User: The target is an alpha/beta hydrolase from an unclassified Exiguobacterium, possibly just one domain: MKLLPPKPFYYEGGERAVLLLHSFTSNPNDMKKLSRYLQQNHYSCYAPTLSGHVLPAEELLNYGPADWSQDVLDGYQLLQDKGFEQIAVVGLSLGGVLAVNYSPLICFAN

The starting design is an 82-residue minibinder: SAREARLDRQERALLAALRFLEERFGATIQAIAIEPESPDRLAVTARFVTADGRIGTLDRNGRIVIWNPDGEVEEYDYSPDQ

In silico complex, binder last:
């Protein structure tokens, strides 16, 4: 059995993209099975690591909703940089709260 | 394990929501959230765009609302098992 450290991943699957957000205290490895299902349905999937995760547990105390919201924007930008025009944000538990509260109007116009 | 069983239920709920919204409304999904509310229930919420460009939402109670340009709303029931 091969143990790999959790890290962000991208699965190419089609012209529609999904930004997959893992749950609190979880990591992107928990998104791999779901990403394969989405890939089979012709979605390309990117699963980032939310700030403070996959580190010593006390590191989560240094991060909060604003940091995780920025992680969503960064992941969305990564998919835009790959050329995707249709990007869905999908999340479980904490990732779900981040996904449904995500809005293009919250993206800053400076 | 209990963690694996929860992940399997969440995956099925996500795919069911994708299928229902795409088949019923031709939806382009903007966001979906899957949250466990109890050992036996998952709440599903979503934001999507219909095939004709209208914004739609699915709330945790299974109510779908689609906003028309004139300010009227259309309401539907989320029924992924039909």

How does it sit?

Reply: Its first strand pairs with the target's V89 to S93 through backbone hydrogen bonds. Its first helix lies against target L34, Y37 and L38, with salt bridges to target R16, D30 and K33. All structures and outcomes here are computed, and none has been confirmed by experiment.

User: Does Q30F improve the predicted affinity?

Reply: No, predicted affinity drops. Binder Q30, in the first strand, makes a backbone hydrogen bond with target V89. With phenylalanine the complex cannot be placed reliably, so contacts offer no explanation. The starting design remains the current lead.

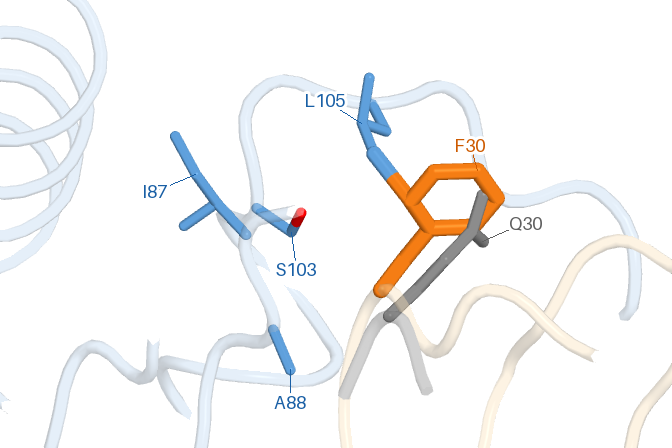
Q30F near target I87, A88, S103 and L105, with the old side chain gray, the new one orange and target residues blue. Here and below, any dashes link polar atoms that lie close in one sampled model; some don't hold up in repeat predictions, and the text doesn't count them.

User: Is modelled binding worse or better with Q10E?

Reply: Neither; the prediction is about the same. Both side chains rest against target L92 from the first helix, so the added charge seems to matter little. Q10 stays.

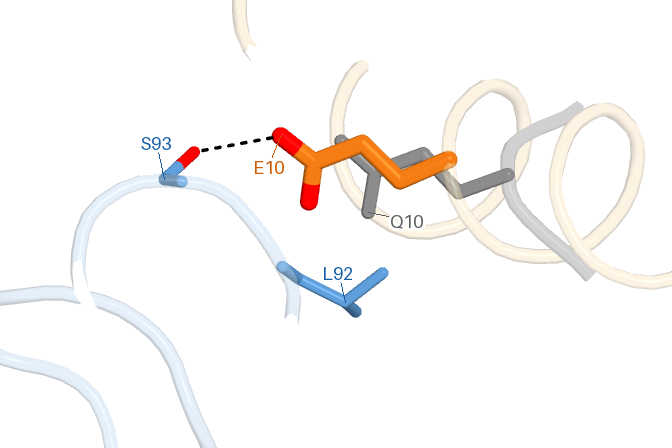
Q10E beside target L92 and S93.

User: Is I29R predicted to strengthen or weaken binding?

Reply: Predicted to strengthen it greatly. In the first strand, isoleucine lies against target A88, whereas arginine only grazes target I87, L105, I106 and N110. Binder T28 gains a backbone hydrogen bond with target I87, and binder Q30 and E22 settle against target A88 and Y43. The benefit may come from a better-seated strand more than from arginine's own contacts. This becomes the current lead.

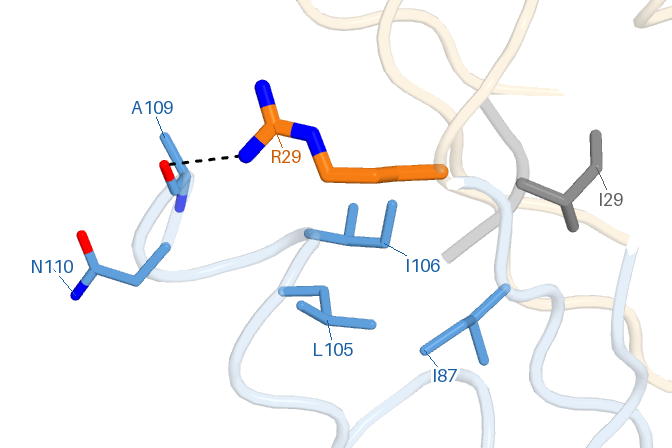
I29R, with the old binder laid onto the new pose, near target I87, L105, I106, A109 and N110.

User: Does E22T compromise predicted recognition?

Reply: No, it is essentially unaffected in the model. The first helix's E22 forms a salt bridge with target R16 and a hydrogen bond with target Y43, while the shorter, neutral threonine just brushes R16. Those polar links appear dispensable, though the lead keeps E22.

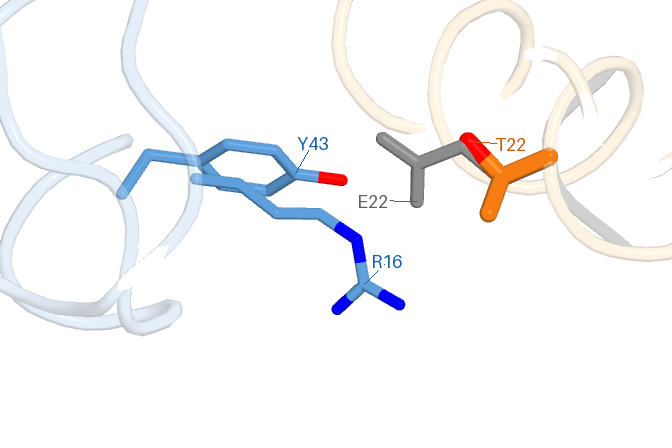
E22T beside target R16 and Y43.

User: Up, down, or flat: predicted binding after L15F/L18Y/A31V/I32S?

Reply: Sharply down in the model. In the lead, the helix's L15 and L18 both meet target Y43, while the strand's A31 meets target A99 and V100 and its I32 covers target V90. The variant has no dependable modelled arrangement. Crowding or lost hydrophobic contact could be responsible, but no single replacement can be blamed, and none is kept.

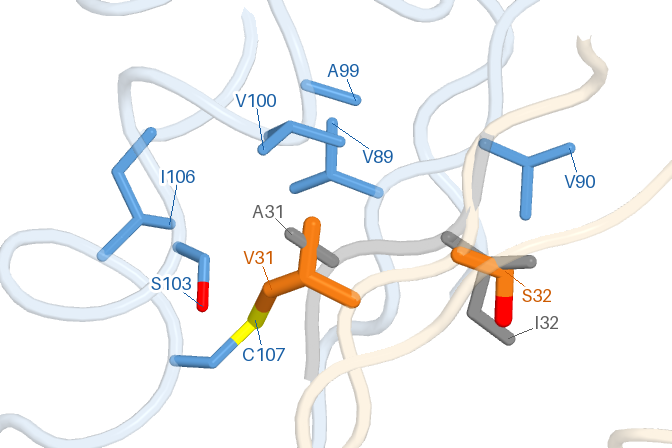
A31V and I32S near target V89, V90, A99, V100, S103, I106 and C107.

User: Is the F48I variant expected to hold onto the target as well as the current lead?

Reply: Yes, about as well, by prediction. Neither residue at this second-strand position makes lasting contact with the target. Binder Q30 gains a backbone bond to target I87, while binder A31 slips off target A99 and V100. F48 stays.

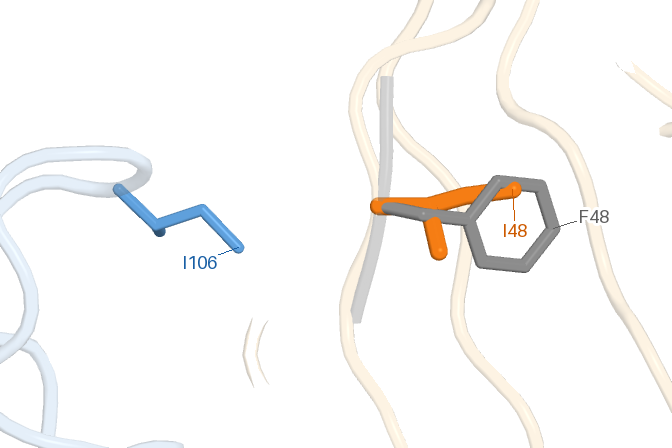
F48I near target I106.

User: Does T45I improve the computed affinity?

Reply: Yes, computed affinity improves. Both side chains only skim target V100 from the second strand. Binder I34 gains contact with target V90 but loses its backbone bond to target S93, and binder Q30 and I32 lose some packing. The contacts don't clearly explain the gain, although isoleucine generally suits strands and nonpolar neighbours. This is now the current lead.

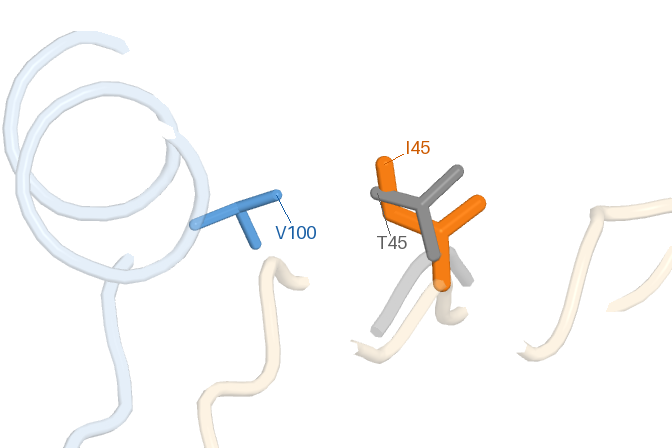
T45I beside target V100.

User: Is predicted binding worse or better with E11M/L14V/A33S/T57V?

Reply: Better, the model says. In the first helix, M11 trades glutamate's salt bridge with target K33 for nonpolar contact, still meeting target L34 and Y37, and V14 keeps leucine's contacts with target L34, L38 and V90. Binder S33 sits against target G96 as alanine does, and third-strand position 57 stays off the interface.

Binder D8 also loses its bridge to target K33, while binder L7, L15 and I32 gain packing. Hydrophobic contact may suit this face better than charge pairing, but the credit belongs to the set. All four enter the current lead.

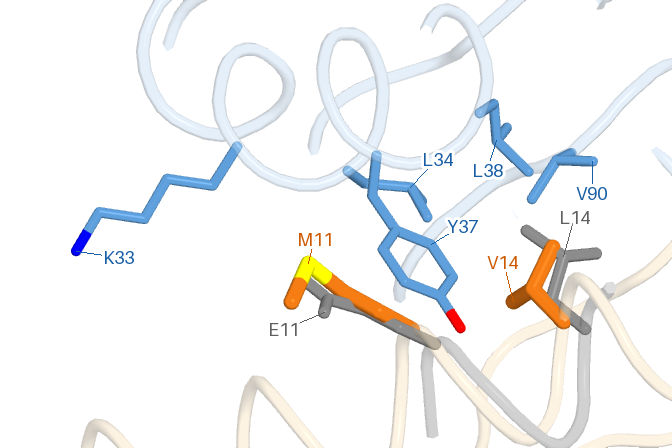
E11M and L14V against target K33, L34, Y37, L38 and V90.

User: Is V49M predicted to strengthen or weaken binding?

Reply: Neither; predicted binding stays about the same. From the second strand, valine grazes target L105 and I106, and the longer methionine grazes only L105. V49 stays.

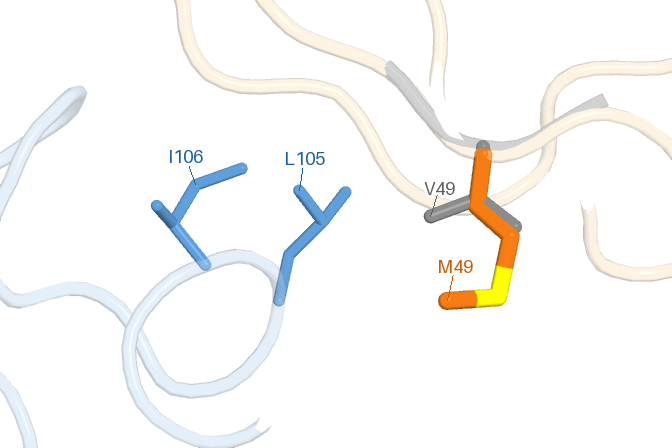
V49M near target L105 and I106.

User: Does L15N compromise modelled recognition?

Reply: Yes, severely in the prediction. Leucine reaches from the first helix to target Y37, L38, N41 and Y43. Asparagine retains only Y37, and binder R19 loses its hydrogen bond to target N41. A small polar amide probably cannot fill this largely hydrophobic site. L15 stays.

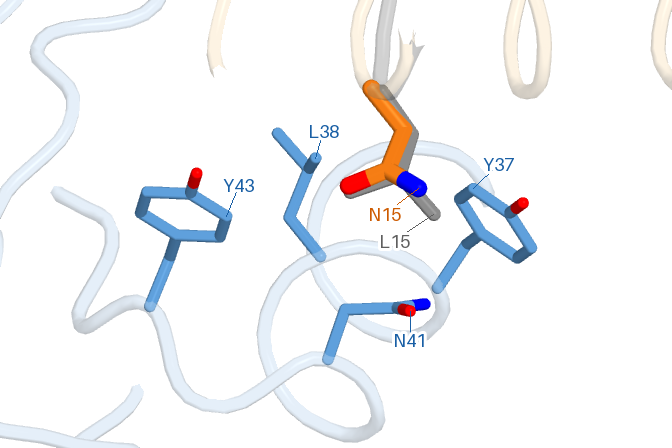
L15N among target Y37, L38, N41 and Y43.

User: Up, down, or flat: computed binding after R12M?

Reply: Computed to be flat. Either side chain only brushes target Y37 from the first helix, so the charge here seems unimportant. R12 stays.

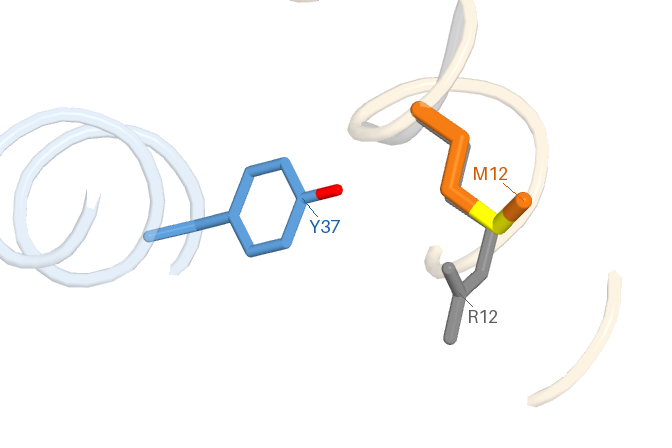
R12M beside target Y37.

User: Is the L7A variant predicted to hold on as well as before?

Reply: Yes, the prediction is much the same. The helix's L7 leans on target K33, and the shorter alanine gives up that contact, which apparently contributes little. L7 stays.

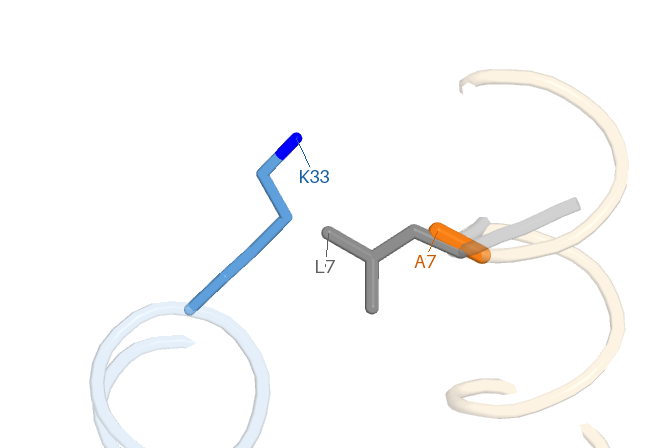
L7A near target K33.

User: Does T28Y improve the modelled affinity?

Reply: No, modelled affinity is steady. In the loop before the first strand, threonine rests on target Q86. Tyrosine instead bonds to target I87 through its backbone, so the ring seems to add little. T28 stays.

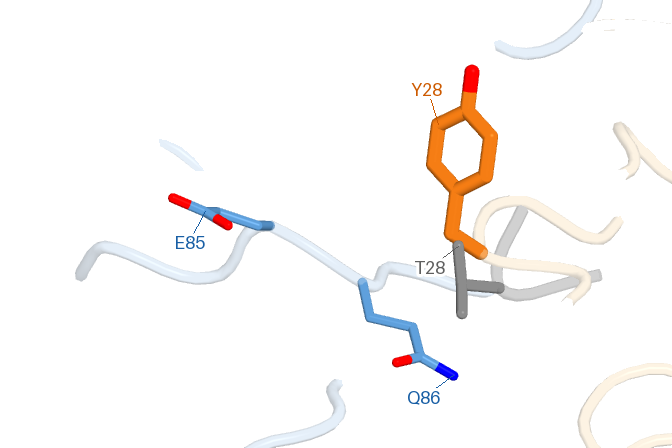
T28Y near target E85 and Q86.

User: Is expected binding worse or better with Q30Y?

Reply: Predicted to be worse. Tyrosine keeps the backbone bond to target V89 and adds contact with target I87 and A88. Despite gains along the helix, binder I34 loses contact with target V90, and binder R47 with target I106. The ring may disturb how the strands sit. Q30 stays.

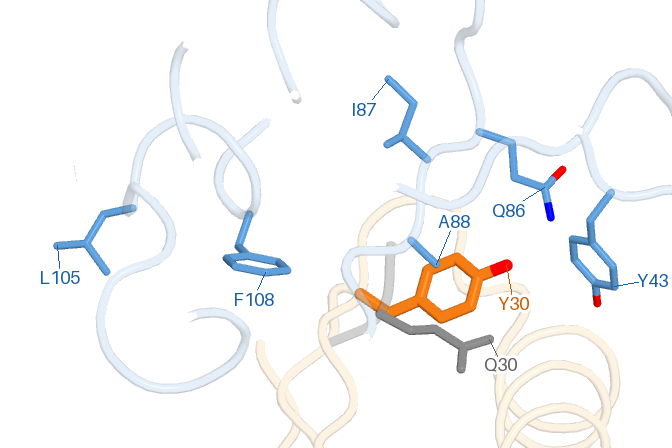
Q30Y among target Y43, Q86, I87, A88, L105 and F108.

User: Is Q30L predicted to strengthen or weaken binding?

Reply: Predicted to weaken it. Leucine keeps the V89 bond, adds a backbone bond to target I87 and touches target A88, but binder I34 again leaves target V90. Since phenylalanine and tyrosine also fare worse, this position may prefer a flexible polar side chain to a bulky hydrophobic one. Q30 stays.

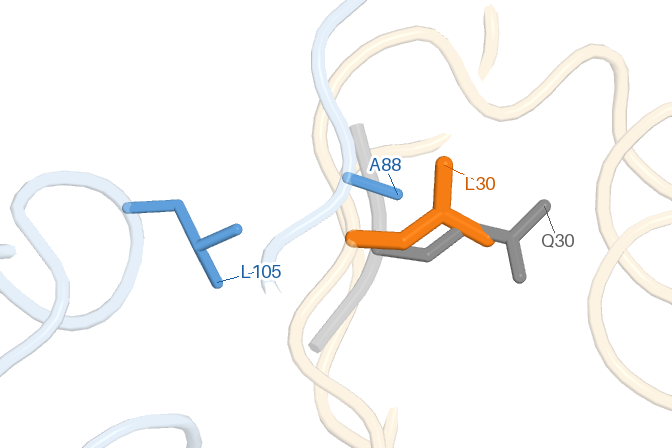
Q30L near target A88 and L105.

User: Does M11F compromise computed recognition?

Reply: Yes, predicted recognition suffers. Phenylalanine meets the same target K33, L34 and Y37 as methionine. Although binder E22 and Q30 gain contacts, binder L7 loses target K33 and binder I34 loses target V90. The rigid ring perhaps fits between the helices less easily than a flexible chain. M11 stays.

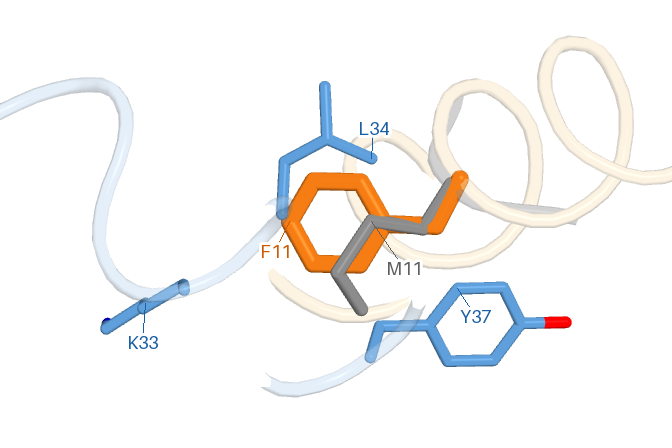
M11F against target K33, L34 and Y37.

User: Up, down, or flat: predicted binding after A5E/T28S/Q30Y/S79R?

Reply: Down in the model. Binder positions 5, in the first helix, and 79, in a loop, remain off the interface. Binder S28 keeps target Q86 and adds a backbone bond to target I87, while binder Y30 hydrogen-bonds to Q86 and touches target I87 and A88. The binder's I34 and R47 lose the same contacts as with Q30Y alone, so that replacement could account for the decline. None is kept.

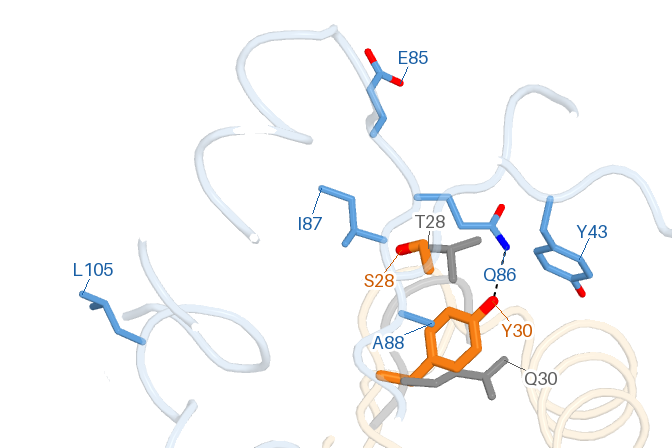
Q30Y and T28S near target Y43, E85, Q86, I87, A88 and L105.

User: Which design is best overall, and what does this target want?

Reply: The best carries E11M/L14V/I29R/A33S/T45I/T57V. It has a confidently modelled interface and is predicted to bind far better than the start.

Its sequence is: SAREARLDRQMRAVLAALRFLEERFGATRQAISIEPESPDRLAVIARFVTADGRIGVLDRNGRIVIWNPDGEVEEYDYSPDQ

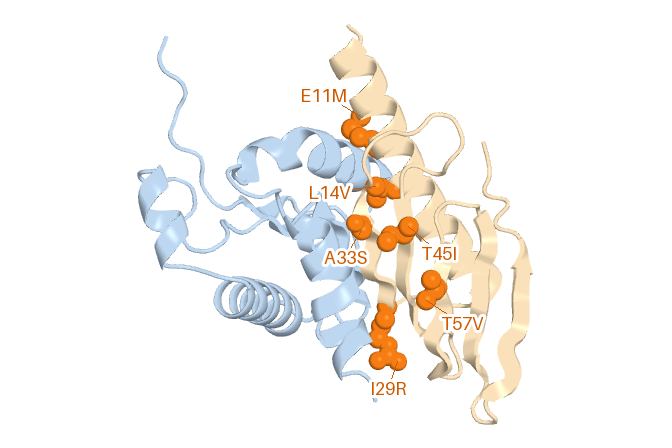
The final complex, with the target pale blue, the binder pale orange and side chains that differ from the start as orange spheres.

The predictions favor a binder strand that pairs with target V89 and G91 through positions 30, 32 and 34, with isoleucines covering target V90 and L92. They prefer arginine to isoleucine at binder position 29, glutamine at 30, and isoleucine to threonine at 45.

On the binder's helix, they favor aliphatic side chains facing target L34, Y37, L38 and Y43: leucine at 15 most clearly, methionine over phenylalanine at 11, and valine at 14, though that is only seen within a set. Binder positions 7, 10, 12, 22, 28, 48 and 49 tolerate the single replacements tried, and the salt bridges to target R16 and K33 appear optional.

The predictions argue against a small polar residue at 15, an aromatic ring at 11, bulky hydrophobic residues at 30, and the combination L15F/L18Y/A31V/I32S. Extra local contacts are no guarantee of a better prediction, particularly when the binder loses its seating elsewhere.